Student: How can a small binder cover exposed leucines and valines while also satisfying the charged side chains and backbone groups among them? That is the problem at this site on Moraxella lincolnii YceD, the large ribosomal RNA subunit accumulation protein.

The target sequence is: MINQASEKTLPKRLDLNKWQDTGFFWQGNLPLSSFSRLANLCDDGDATDVVCQLSCTLKKSGQILWLSFSANANLPMQCQRCLEPVDVILDKSHRLALLTDNTQLSAVPEQDHVLLADLPDYDEKEQMLPLAMLLEDELLLDLPLSPKHEDCKVRLQQVGELPKVKMDNPFAVLATLKN

The starting minibinder is: SLKEEVLKIVKEKTPFELYQFIKNNKKFIPALEGGRTSSGKKKSEKLQAFIEALIEYLKENGLYFFEQ

A model of the two together, with the target as the first chain:
Amino acid sequence: MINQASEKTLPKRLDLNKWQDTGFFWQGNLPLSSFSRLANLCDDGDATDVVCQLSCTLKKSGQILWLSFSANANLPMQCQRCLEPVDVILDKSHRLALLTDNTQLSAVPEQDHVLLADLPDYDEKEQMLPLAMLLEDELLLDLPLSPKHEDCKVRLQQVGELPKVKMDNPFAVLATLKN
Amino acid sequence: SLKEEVLKIVKEKTPFELYQFIKNNKKFIPALEGGRTSSGKKKSEKLQAFIEALIEYLKENGLYFFEQ
Repeated sequence: MINQASEKTLPKRLDLNKWQDTGFFWQGNLPLSSFSRLANLCDDGDATDVVCQLSCTLKKSGQILWLSFSANANLPMQCQRCLEPVDVILDKSHRLALLTDNTQLSAVPEQDHVLLADLPDYDEKEQMLPLAMLLEDELLLDLPLSPKHEDCKVRLQQVGELPKVKMDNPFAVLATLKN
Repeated sequence: SLKEEVLKIVKEKTPFELYQFIKNNKKFIPALEGGRTSSGKKKSEKLQAFIEALIEYLKENGLYFFEQ
């Protein structure tokens, strides 16, 4: 019974020498501020109240080391249509093959992977995986590029008020473009 | 193709939504630039290329008004 309960912080770095053969498991709640890049995209001024439920498992299967994780959070973002707050539901489960060299690619031909030597923060000498940063990379991939409410109206107030440099109002012209 | 994707988003979004899309992605691209995974790096590169192509399209058609 070696894995910790939900009150411990997620280790930022994970010792692969220690855990690759025994398996690592972590589950808990993290403040969104633990993921600075993700938190910076939540532009409502009080992202510190947001909690991310996260679990992750490191386990070898065959000769391949797998990092599996799931994450759940409600992210306060800004609707890109009406500009009012919108909750973006982060609900992701994913699995990554952690590869030590290119020859392992043939064992995971259609699987997401990370070549450890390509991670700038991977400490190859000590075999320290930058776990928190890697998980944040994967969470960012799941975010919508243009968060929006399902049913809302375009905010009309700012059309044509942007800088009036020697150009016609581009929004009017864009509305006339044909297929 | 990239041109087809640009024209699709121009057709689908109002001018205000295009402005917000460009503005928002100037924040999103740096967040992805960590690019630590192959997927994250690829997504960051594709998004950067798309935003540049969109801005270029808007400039060439006299439609770009954004300031640095």

Tutor: Every structure and binding effect here is inferred by computation, not observed. Each mutant is built from the incumbent, the best design so far, and compared with it.

Student: What does F66Y do?

Tutor: It scores level with the incumbent and is not kept. This loop phenylalanine has no steady partner, and tyrosine only grazes target K164 and V165.

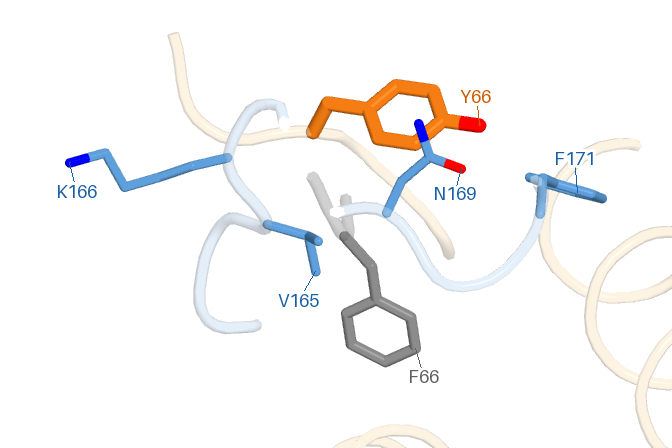
F66Y near target V165 and F171, with the old binder overlaid on the new pose, the old side chain gray, the new orange and target residues blue. In every panel, a dashed line is a polar contact in that particular model; some don't hold up in repeat predictions, and the text doesn't count them.

Student: And K11S with T37H?

Tutor: The pair is predicted to bind worse. Binder K11, in helix 1, has no stable contact, whereas loop residue T37 rests against target V114 and D137. Histidine may fit poorly there, but the mutant cannot be placed reliably.

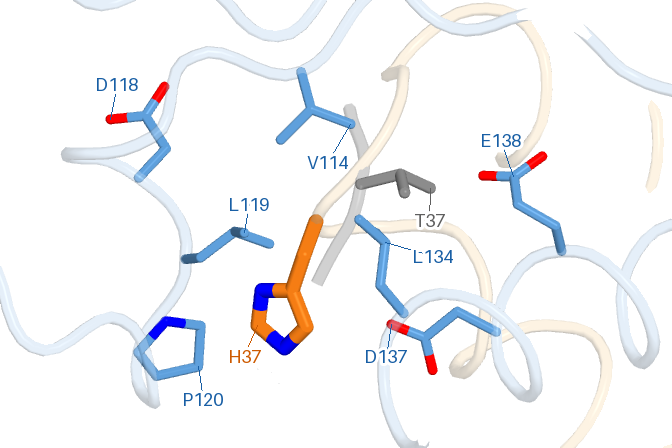
T37H near target V114 and D137.

Student: What about F16N, N24S and T37W?

Tutor: They score far below the incumbent, with no trustworthy pose. In helix 2, binder F16 lies against target L83, V154 and R155, and binder N24 hydrogen-bonds to the target's L145 backbone. Shrinking these while enlarging T37 could disturb several patches at once.

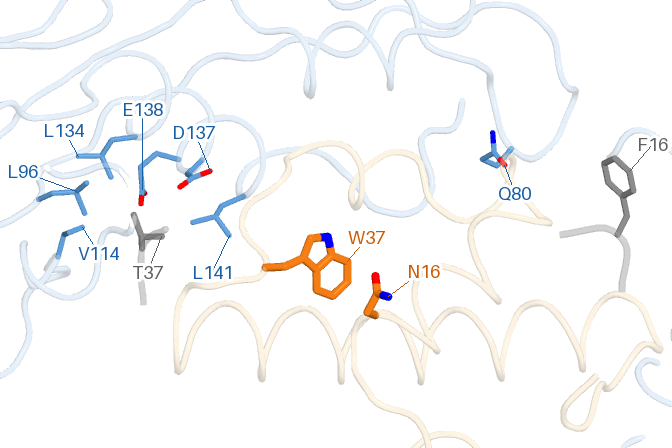
F16N and T37W, overlaid on the earlier pose, near target Q80, V114 and D137.

Student: How do P15R, E17S and L18A fare?

Tutor: They are predicted to bind far worse, and the pose is uncertain. Serine cannot keep binder E17's salt bridge to target R81. Binder P15 and L18 lack steady target contacts but may support helix 2 itself.

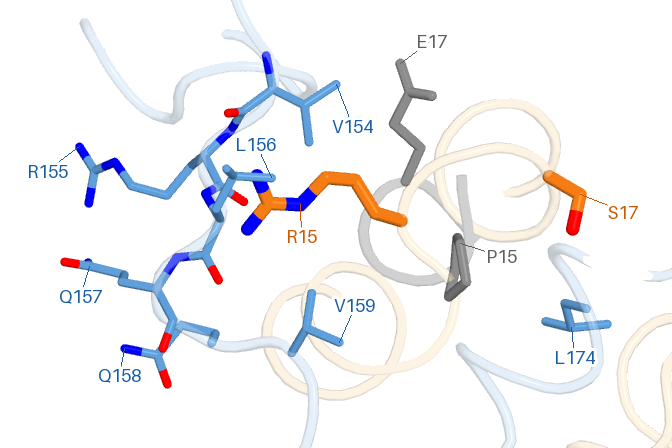
E17S and P15R, overlaid on the earlier pose, near target V154, R155 and V159.

Student: And L63F?

Tutor: It scores about the same, so the incumbent stays. The loop leucine has no regular partner; phenylalanine meets target F171, without evident benefit.

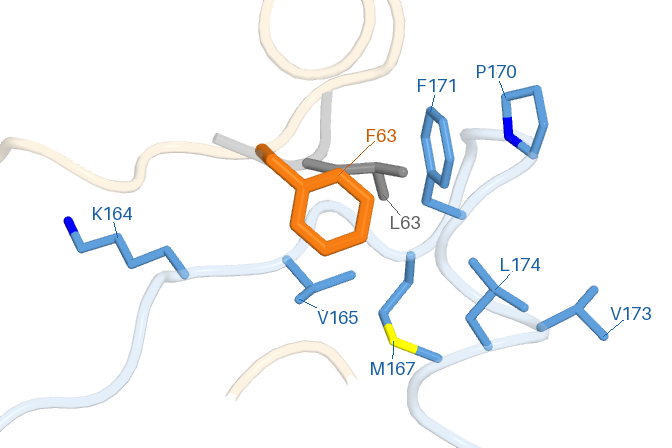
L63F near target F171.

Student: What happens with R36H and S39M?

Tutor: This mutant is predicted to bind better and becomes the incumbent. Loop residue 36 trades contacts, including a salt bridge to target D121, for packing against target L119 and P120. In helix 3, where serine makes little contact, methionine lies along target Q111 and D112, its backbone bonding to D112. Binder T37 and S38 also gain hydrogen bonds to that aspartate. A closer fit may outweigh the lost charge pair, though neither substitution is tested alone.

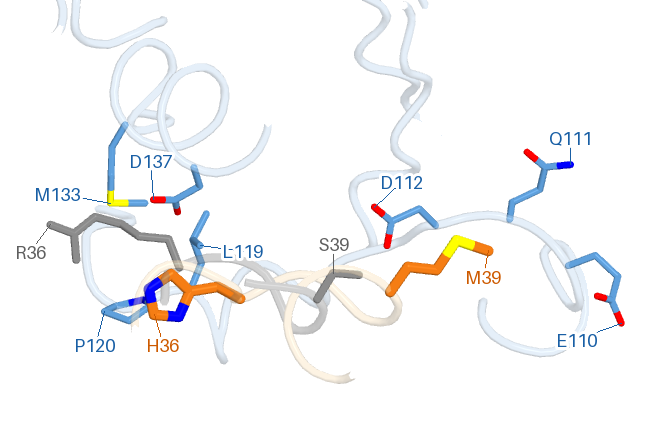
R36H and S39M near target Q111, D112, L119 and P120.

Student: What about F16W with F21N?

Tutor: Together they are predicted to weaken binding greatly. Tryptophan reaches target L162 but leaves L83 and R155, while asparagine loses binder F21's packing against target L145 and S146. Helix 2 probably sits less snugly on both patches.

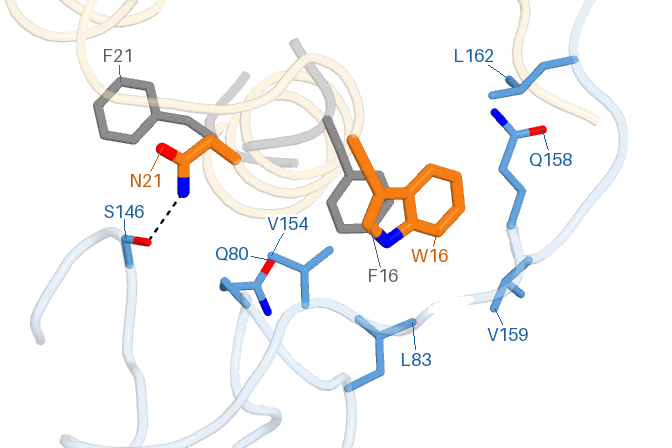
F16W and F21N near target L83, S146 and V154.

Student: And Y19Q, L47E and F66M?

Tutor: They score far below the incumbent and give no dependable structure. Binder Y19 and F66 have little target contact, but L47, in helix 3, covers target L145. Placing a charge against that leucine is a plausible cost.

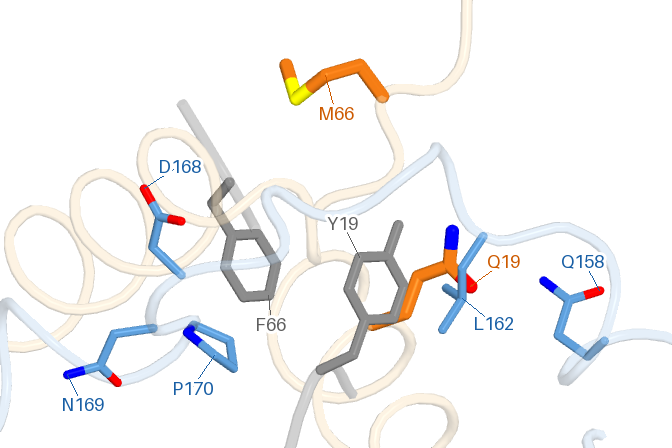
Y19Q and F66M near target L162 and D168.

Student: How about N25L, K27R and S38N?

Tutor: The trio scores above the incumbent and replaces it. In helix 2, lysine only brushes target L41, whereas arginine, with its several donors, hydrogen-bonds to the target backbone at P144 and L145. Binder L25 has no steady contact, and N38 keeps serine's main-chain bonds to target D112 and H113. Arginine is a tempting explanation, but its effect is not isolated.

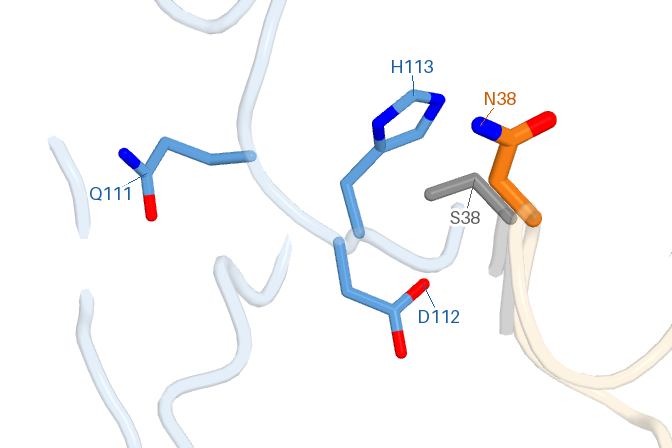
S38N near target D112 and H113.

Student: What do T37D, N38W and Q48R do?

Tutor: They are predicted to bind far worse. Aspartate loses threonine's packing against target L96 and V114 and its bond to D112, which might repel it. Tryptophan touches target V114 but gives up the backbone pairing with H113. Binder position 48 loses only a glancing contact.

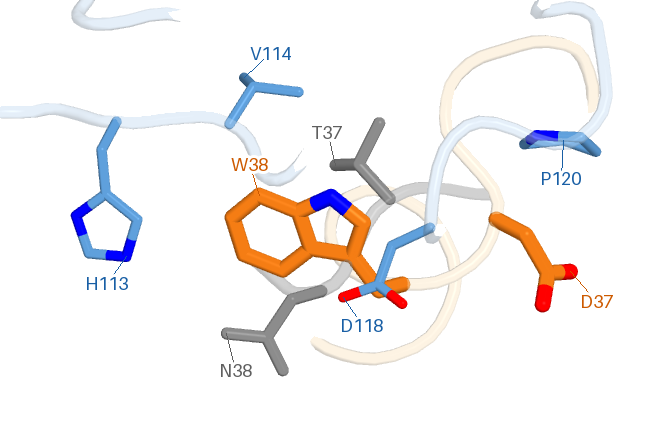
N38W and T37D near target H113 and V114, with the old binder overlaid on the new pose.

Student: And T14M, G34H and M39N?

Tutor: This mutant scores far below the incumbent. Binder position 14 stays peripheral, histidine presses against target R37 and D137, and asparagine loses methionine's contact with target Q111. Crowding at 34 or reduced coverage at 39 could be responsible.

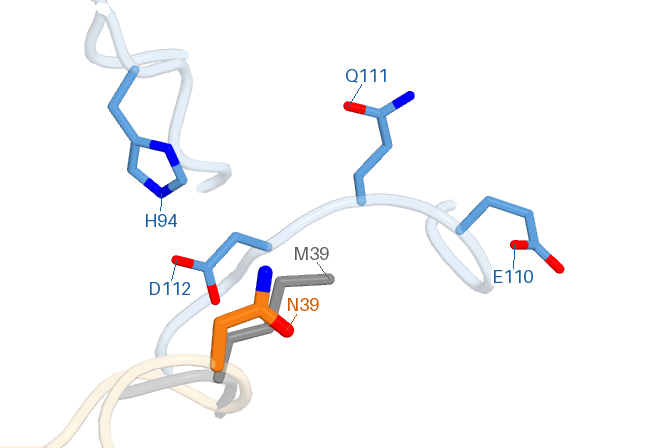
M39N near target Q111 and D112.

Student: What about F21Q alone?

Tutor: It is predicted to weaken binding. The ring rests on target L145, whereas glutamine merely skims Q80, L145 and S146, suggesting that this leucine prefers a hydrophobic partner.

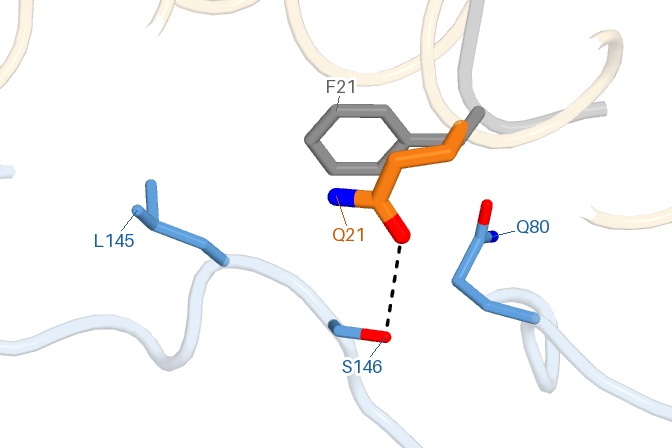
F21Q near target Q80, L145 and S146, with the old binder overlaid on the new pose.

Student: And F16M, E17D and R27L?

Tutor: They score below the incumbent. Methionine leaves target L83, and aspartate swaps the salt bridge with target R81 for a hydrogen bond to Q157. Leucine meets target L41 but cannot make arginine's hydrogen bonds. Any of these losses might matter.

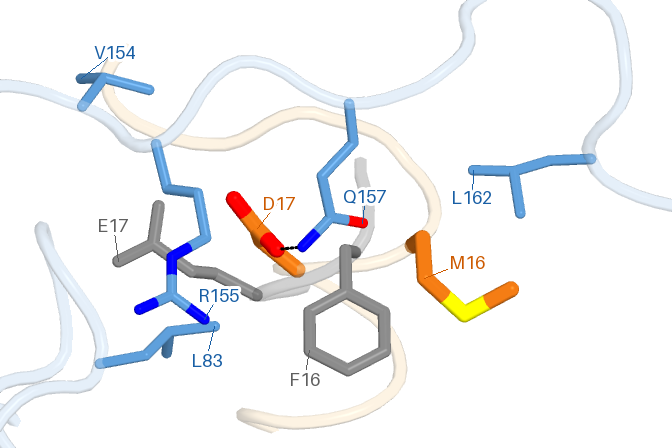
F16M and E17D near target L83 and Q157, with the old binder overlaid on the new pose.

Student: What does I29Q do?

Tutor: Predicted binding is essentially unchanged, so it is not adopted. This helix 2 isoleucine has no consistent partner, and glutamine just grazes target V173.

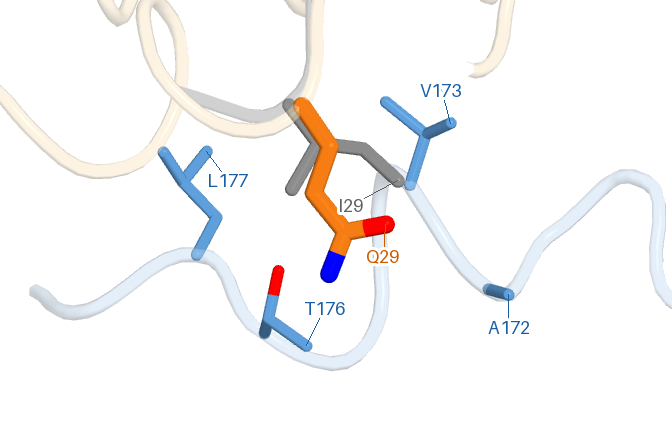
I29Q near target V173.

Student: And I29L?

Tutor: It also ties, and isoleucine stays. Leucine brushes target P170 and F171. The position seems to tolerate both polar and nonpolar side chains.

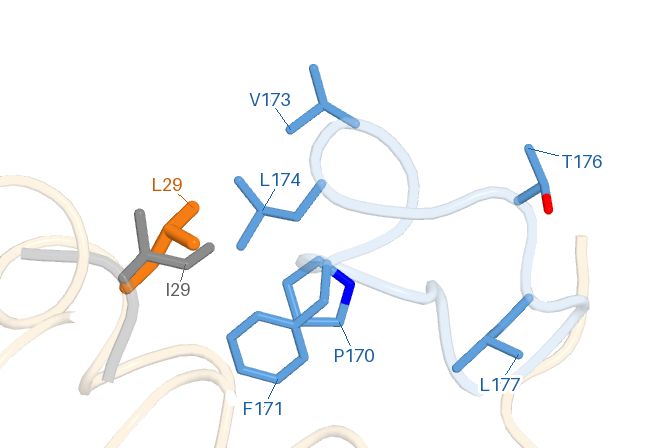
I29L near target P170 and F171.

Student: How does K13N fare?

Tutor: It is predicted to strengthen binding and is carried forward. This loop residue's hydrogen bond moves from target S146 to K148, and binder E17 gains a salt bridge to that same lysine. Removing a nearby positive charge probably makes target K148 easier to engage.

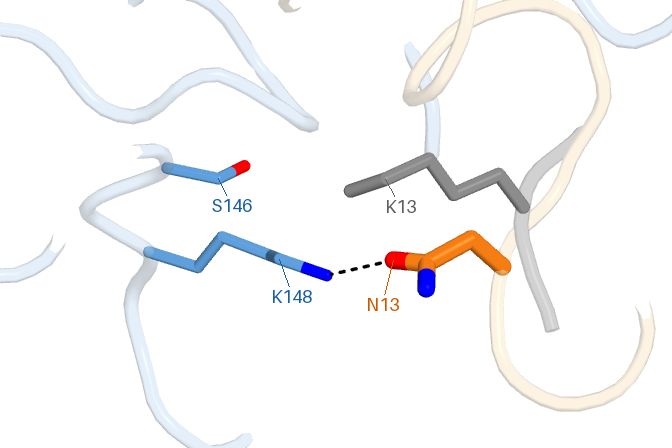
K13N near target S146 and K148.

Student: What about I9L, N24H and G34Q?

Tutor: They score far below the incumbent. Binder position 9 remains without steady contact. Histidine trades asparagine's hydrogen bond to target Q80 for packing and a bond to the L145 backbone, while glutamine leans on target R37. Binder Q20, H36 and T37 all lose hydrogen bonds, so the added bulk may displace the binder.

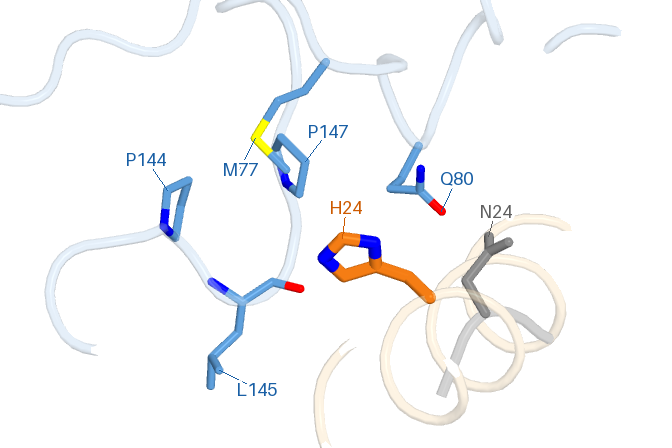
N24H near target Q80, L145 and P147.

Student: And E17D with F28H?

Tutor: The pair is predicted to bind far worse. Aspartate, perhaps too short, loses the salt bridges to target R81 and K148. In helix 2, histidine bonds to the target's L145 backbone but abandons phenylalanine's packing against target L41 and M77. The two effects cannot be separated.

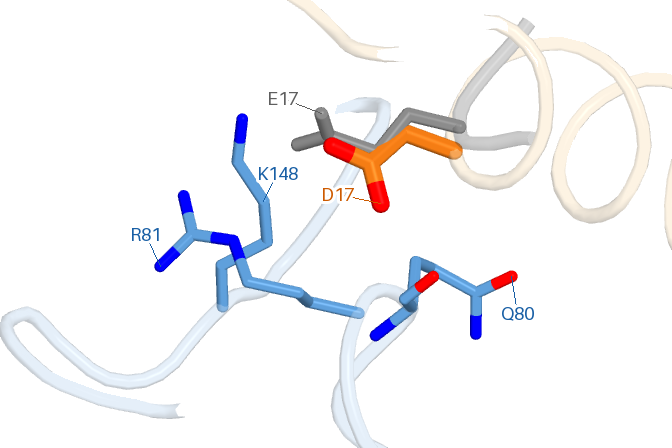
E17D near target R81 and K148.

Student: Which design is best overall?

Tutor: The one carrying K13N, N25L, K27R, R36H, S38N and S39M, which is predicted to bind far better than the start.

Its sequence is: SLKEEVLKIVKENTPFELYQFIKNLKRFIPALEGGHTNMGKKKSEKLQAFIEALIEYLKENGLYFFEQ

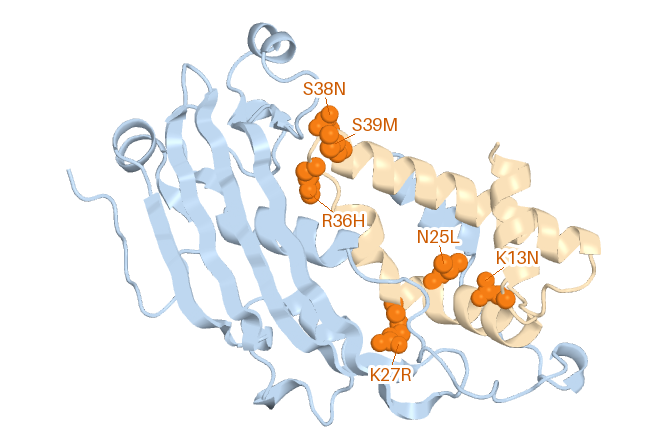
The final complex, with the target pale blue, the binder pale orange and side chains that differ from the start as orange spheres.

Student: So what does this target want from a binder?

Tutor: The predictions favor a hydrophobic face on helix 2: binder F16 against target L83 and V154, binder F21 on target L145, and binder F28 among target L41, M77 and L145, helped by binder L47 from helix 3. Alongside, they favor neutral asparagine at 13, glutamate at 17 to reach target R81 and K148, and amides at 20 and 24 for target Q80. Binder R27 bonds to the target backbone, at L41 in the final model.

Binder H36, T37, N38 and M39 form another patch, combining packing with hydrogen bonds to target D137, D112 and H113. Substitutions at binder 29, 63 and 66 make little difference alone.

The predictions disfavor polar replacements for the helix 2 phenylalanines, a shorter side chain at 17, bulk at 34, and bulk or charge at 37. Only the warning about F21 rests on a single substitution; the others are inferred from combined changes.